Nanobody design against ribosomal protein bS20

The target is small ribosomal subunit protein bS20 from Chloroflexota, possibly a single domain of it: MSSAKSARVSERKRKKNAPLRTRAKSLITKSNRLIDENDIENAEITVSNAVIALDKAAQKGAIHKNNAARRKSRVVNKLNKVKAESQK

The starting nanobody, numbered sequentially rather than by an antibody scheme: QVQLQESGGGLVQPGGSLRLSCAASGSSISDYFMGWYRQAPGKQRELVAAISDTGGANYADSVKGRFTISRDNAKNTVYLQMNSLKPEDTAVYYCTASELFSVGIYWGQGTQVTVSS

Co-folded model of the target and the binder:
């Protein structure tokens, strides 16, 4: 079996990184909901916060940089599309 | 629940500086992402700056290098230092607070910034 030290190190990394991933996921989910509801003012706030949370999670190694980049691009582009449609 | 009150707006000449303050009450801002948004006459409200609970910041391209957002959790206050102001920065500036772990998003009533000679 793995040593007790190895198991404790893996669990400590998982506990440290899980809130970062969960925070980013929650902000993405909140962003998508606000965009779908056409609540552009609150969506802009939440997307900006999601970008910050994704960058932090990537910086700390909780998600890959490529994962963070794709999720940021997807949510920002979704917001920009709805904003462009509302400006017509 | 958090209540937000902005202050520090006013009339300033181009090239000047202002520091906006956003005093929060009702809850500690330590569990919030904080931000500043602005709305110029006839324009849509836009992001100026946002700051996470741990100090990570994001800025609109139009203000990068000129504006700095900061937070002082002990004073329950968020600041926007605005340097090298331009007439294009004229707007009502709103403080915002967004809960980390639930859906609450709160807005202040706004403070007017006018950049004119």

All structures and binding changes here are computed predictions, and none has been measured.

The first design carries I51→P in CDR2, and is predicted to perform worse against the target than the starting nanobody. I51 makes no steady contact with the target, yet with proline the model cannot place the binder reliably. Proline restricts the backbone and lacks an amide hydrogen, so it may distort the strand leading into the loop.

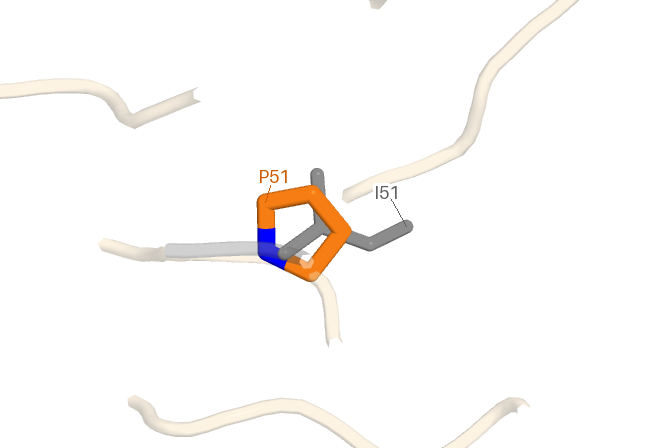
I51→P laid onto the earlier pose, with the old side chain gray, the new one orange and no target residue (blue in these close-ups) near enough to draw. Here and below, any dashes link polar atoms that lie close in one sampled model; the text goes by what most predictions agree on, which may be fewer bonds.

With D53→W, also in CDR2, predicted affinity sinks below that of the starting design. D53 forms a salt bridge with the target's R23, and the variant has no dependable binding position. Tryptophan removes the negative charge and adds considerable bulk, and either could be responsible.

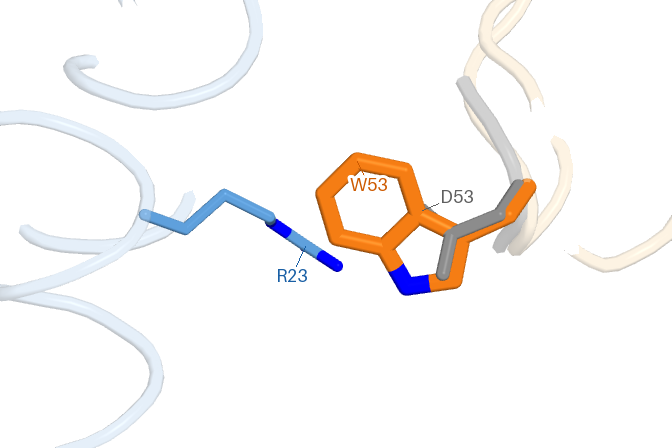
D53→W laid onto the earlier pose, with the target's R23.

In a word, the prediction for S52→N is worse. This CDR2 serine only grazes the target's I52, and asparagine leaves the arrangement of the complex uncertain. So light a contact explains little, though the loop may need a small residue here.

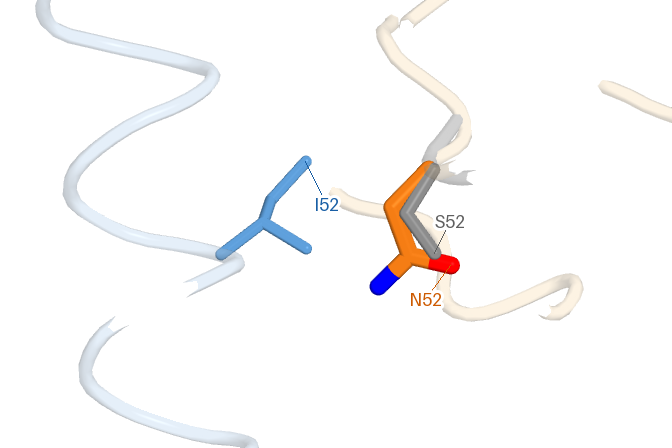
S52→N laid onto the earlier pose, with the target's I52.

Should F33→I be adopted in CDR1, the target is expected to be held more weakly. The phenylalanine lies against the target's R23, L27 and N49, whereas isoleucine yields no convincing complex. Isoleucine is hydrophobic too, but is shorter and branched, and probably cannot cover the same surface as a flat ring.

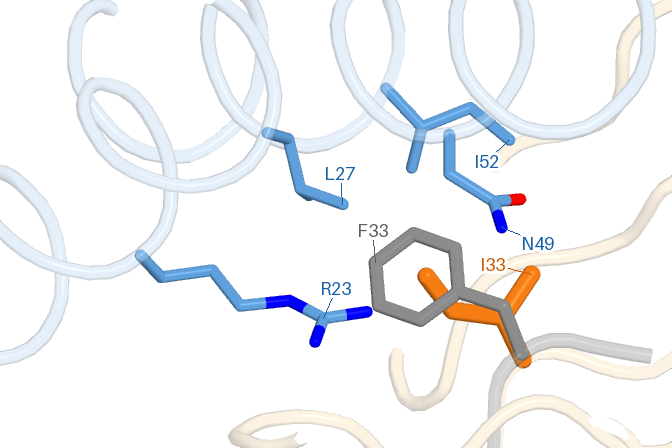
F33→I with the target's R23, L27, N49 and I52.

The V103→T form, altered in CDR3, is predicted to perform better than the starting design. Valine brushes the target's K30 and R33, and threonine only R33, so the contacts do not account for the gain. Swapping a methyl for a hydroxyl may simply suit these charged surroundings. This becomes the best design so far, and the next mutations are made on it.

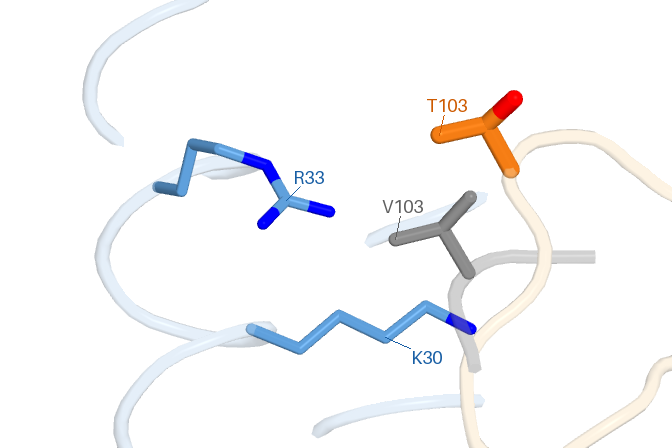
V103→T with the target's K30 and R33.

For F33→S/A57→I, predicted affinity falls far below the best design so far. F33 had rested on the target's R23, L27 and N49, while A57 in CDR2 had only skimmed the target's I52. The variant cannot be positioned with confidence. Losing the ring is a plausible cause, but this design cannot separate the two mutations.

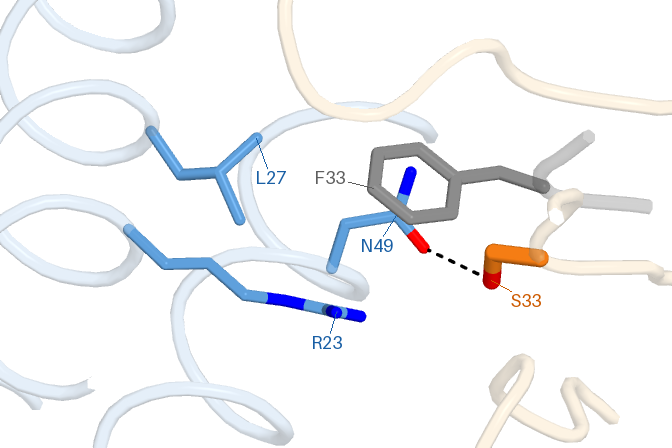
F33→S with the target's R23, L27 and N49.

The computed verdict on A57→S/G104→S is worse. A57 and the CDR3 residue G104 lightly touch the target's I52 and N42, respectively, and neither serine keeps a steady contact. The binder's I105 gains packing against the target's I45, evidently without compensating. Which serine costs more is unclear.

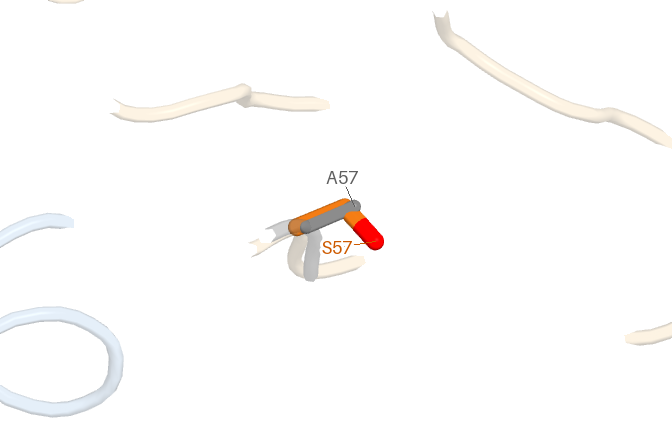
A57→S with the old binder laid onto the new pose and no target residue near enough to draw.

With S98→Q in CDR3, the target is expected to be held about as tightly as by the best design so far. Serine hardly reaches the target's I45, whereas the longer glutamine packs against I45 and T46 and hydrogen bonds to T46 and N49. The binder's F33, T96 and W107 also gain packing. However, its Y37 loses a hydrogen bond to the backbone of the target's E41, and its L47 and L100 come off the target's E44 and L27. Gains and losses seem to cancel, and the mutation is set aside.

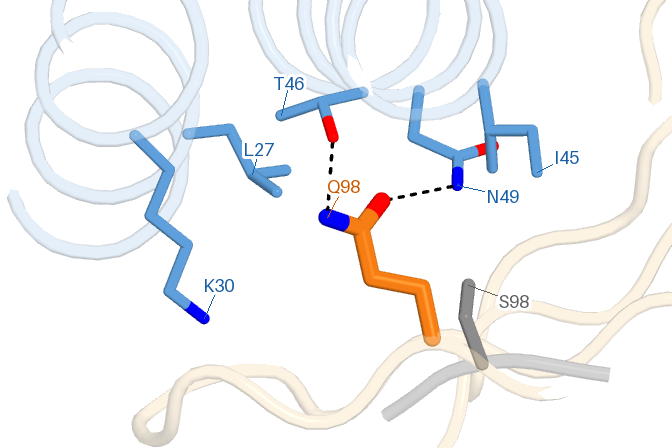
S98→Q with the target's L27, K30, I45, T46 and N49.

The F33→N form is predicted to perform far worse than the best design so far. The ring's packing against the target's R23, L27 and N49 gives way to a complex with no reliable arrangement. A small polar amide is probably a poor cover for leucine and the aliphatic stem of arginine.

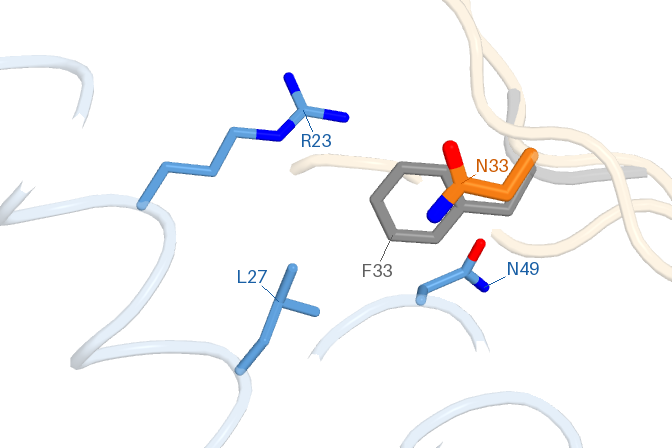
F33→N laid onto the earlier pose, with the target's R23, L27 and N49.

For A57→T/S98→Q, predicted affinity rises above the best design so far. Q98 again packs on the target's I45 and T46 and hydrogen bonds to T46 and N49, while T57, like alanine, only grazes the target's I52. The binder's Y37 moves its hydrogen bond from the backbone of the target's E41 to that of E44. Its T96 gains packing on the target's I45 and its W107 bonds to N42, though its F33 and L47 lose packing on R23 and E44.

Since S98→Q alone was neutral, threonine appears to tip the balance, perhaps by favoring the extended strand at the end of CDR2. Whether it would help without Q98 is untested. Both mutations are carried forward.

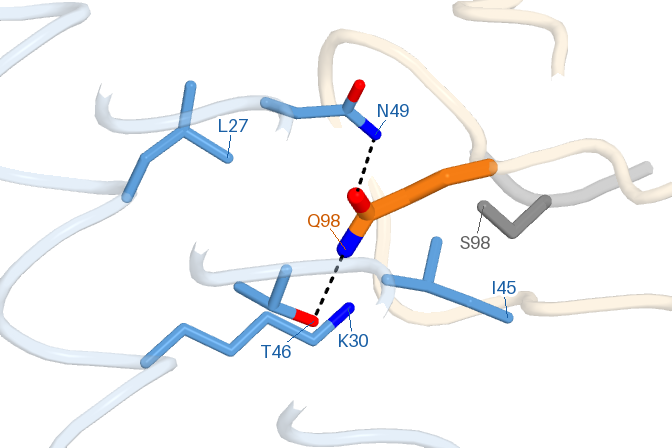
S98→Q with the target's L27, K30, I45, T46 and N49.

Summed up in a word, the prediction for G104→N is better. Asparagine, like glycine before it, makes only glancing contact with the target's K30. The changes lie elsewhere: the binder's T103 now packs against the target's S26 and L27, and its F33 regains R23. Asparagine tolerates some backbone angles otherwise typical of glycine, so it may steady CDR3 in a useful shape. It joins the best design so far.

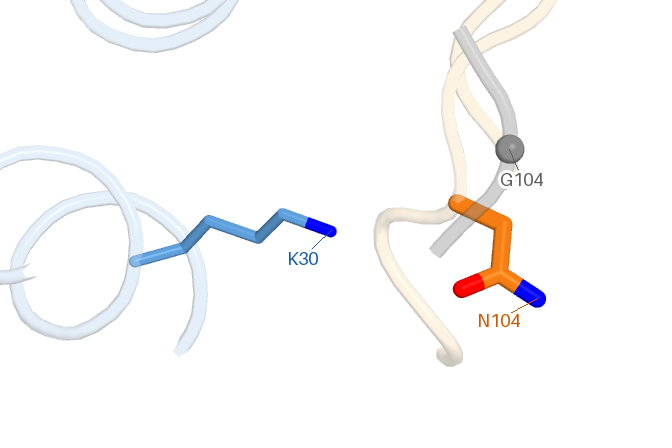
G104→N with the target's K30.

Should F33→L be adopted, the target is expected to be held far more weakly. Leucine keeps the packing on the target's N49 but loses R23 and L27, and the binder shifts. Its Y37 returns to the backbone of the target's E41, its S102 and T103 find K30 and L34, and its R45 and L47 lose packing on E41 and S48. As with isoleucine, hydrophobicity alone seems insufficient.

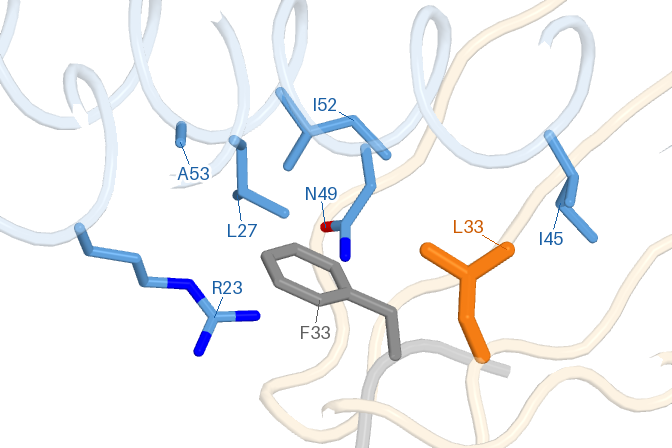
F33→L with the target's R23, L27, I45, N49, I52 and A53.

On its own, F33→S is predicted to perform far worse than the best design so far. Of the target residues the ring covered, serine barely reaches N49 and misses R23 and L27. The binder's T103 also lifts off the target's S26 and L27, suggesting that the ring helps seat CDR3. This mutation could have been enough to explain the earlier F33→S/A57→I result.

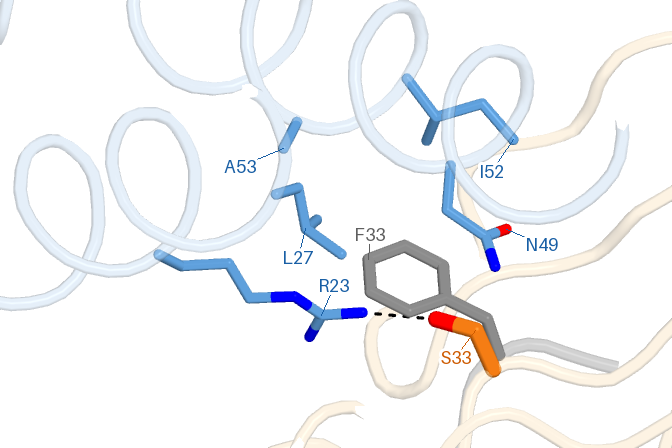
F33→S with the target's R23, L27, N49, I52 and A53.

With F33→T, predicted affinity drops below the best design so far. Threonine packs on the target's I45 and N49 and hydrogen bonds to N49, but gives up R23 and L27. The binder moves, and its Y37 loses its hold on the target's E44 and I45, bonding to the E41 backbone instead. The new contacts may soften the loss, but they do not appear to replace the ring.

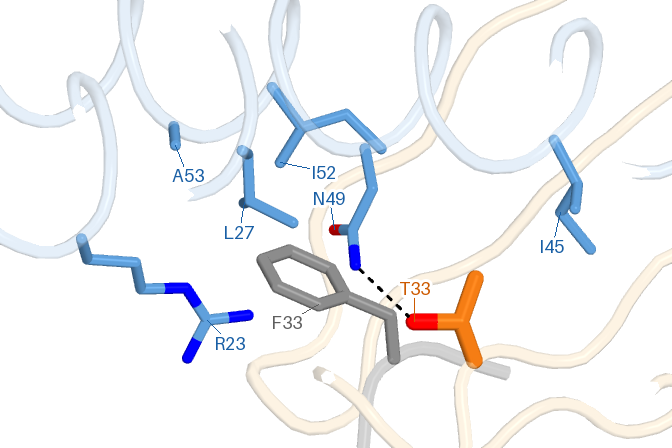
F33→T with the target's R23, L27, I45, N49, I52 and A53.

For D53→Q, the one-word prediction is worse. The salt bridge to the target's R23 dwindles to a faint touch, and the binder's Q98 and T103 lose packing on the target's I45 and L27. Glutamine is polar and much smaller than tryptophan, so the two results together point to the missing negative charge.

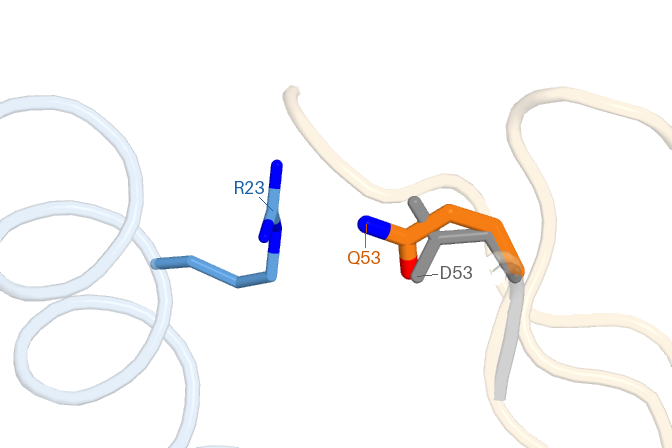
D53→Q with the target's R23.

If N58→S/Q98→S is adopted, the expected hold on the target is far weaker. N58 in CDR2 hydrogen bonds to the target's S48 and packs on I52, while Q98 engages the target's I45, T46 and N49. With both shortened to serine, no trustworthy complex emerges. Lost reach along this helix is a likely reason, but the blame cannot be divided between the two.

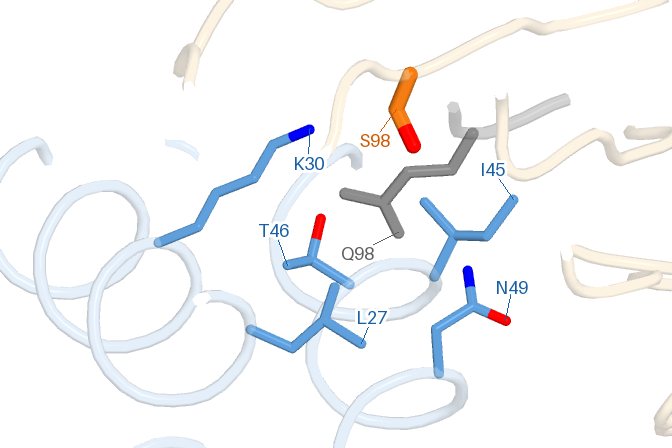
Q98→S with the target's L27, K30, I45, T46 and N49.

The Q98→Y form is predicted to perform far worse than the best design so far. Tyrosine packs broadly on the target's L27, K30, I45 and T46 and hydrogen bonds to K30, but glutamine's bonds to T46 and N49 are gone. The binder's Y37 also loses the target's E44, and its R45 stops packing on E41. The bulky ring may gain local contact at the expense of the framework's fit.

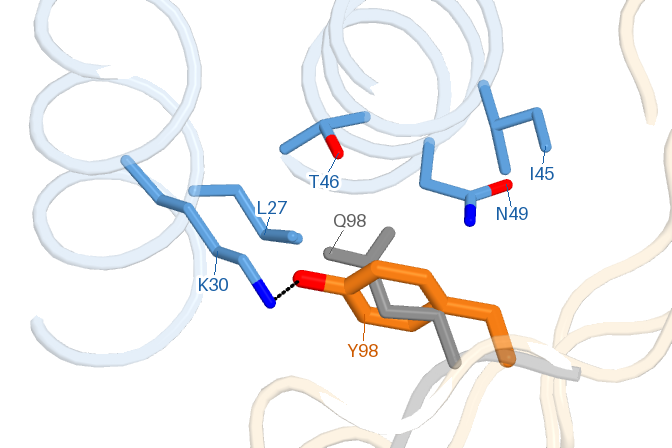
Q98→Y with the target's L27, K30, I45, T46 and N49.

With N58→D/T96→H, predicted affinity sinks far below the best design so far. D58 still packs on the target's I52 but loses the hydrogen bond to S48, possibly because aspartate lacks asparagine's donor group. H96 in CDR3 packs on the target's I45 as threonine did, though its size may crowd its neighbors. The binder's Y37, L47 and Q98 lose contacts with the target's E44, S48 and I45, respectively. Neither mutation is tested alone.

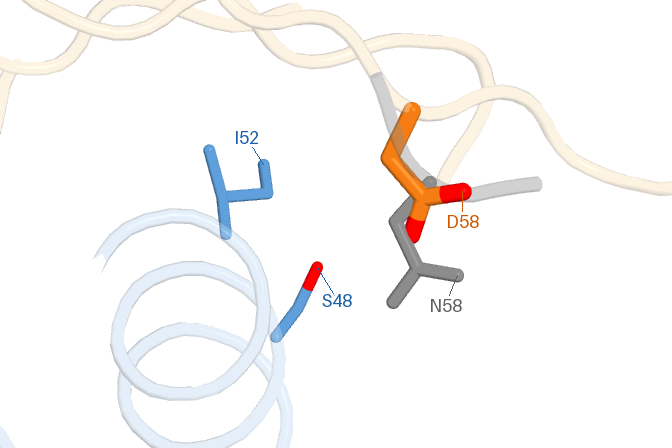
N58→D with the target's S48 and I52.

The best design overall carries A57→T/S98→Q/V103→T/G104→N. It is predicted to bind far better than the start, with a confidently modelled interface: QVQLQESGGGLVQPGGSLRLSCAASGSSISDYFMGWYRQAPGKQRELVAAISDTGGTNYADSVKGRFTISRDNAKNTVYLQMNSLKPEDTAVYYCTAQELFSTNIYWGQGTQVTVSS

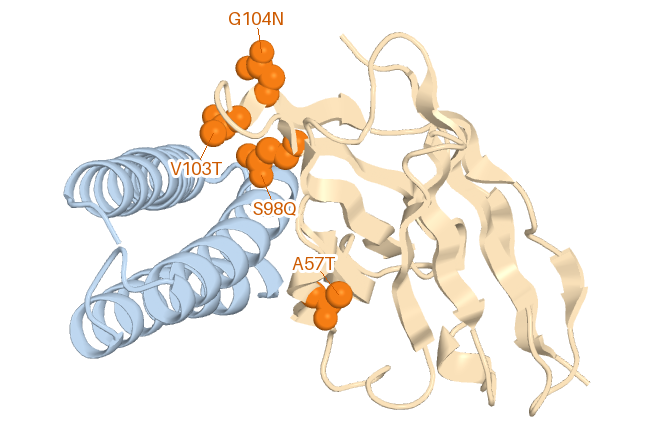
The final complex, with the target pale blue, the binder pale orange and side chains that differ from the start as orange spheres.

The predictions favor a binder that covers the target's helical surface from R23 to K30 and from E41 to K56. The clearest preferences are the ring of the binder's F33, spanning the target's R23, L27 and N49, and the negative charge of its D53, paired with R23. Amides suit binder positions 58 and 98, where they bond to the target's S48, T46 and N49, although Q98 brings a gain only alongside T57. Threonine at binder position 103 ends up against the target's S26, L27 and K30, apparently helped by N104.

The framework shares the interface. The binder's R45 forms a salt bridge with the target's E41, its Y37 and L47 hold E44, and its W107 bonds to N42 and joins Y37 and T96 around I45. These framework residues are never mutated here, so their value is inferred from contacts.

The predictions argue against smaller aliphatic or polar residues at binder position 33, loss of charge at 53, proline at 51, asparagine at 52 and tyrosine at 98. They favor modest polar changes at the edge of the interface that keep these anchors in place, since extra contacts at one residue can cost others elsewhere.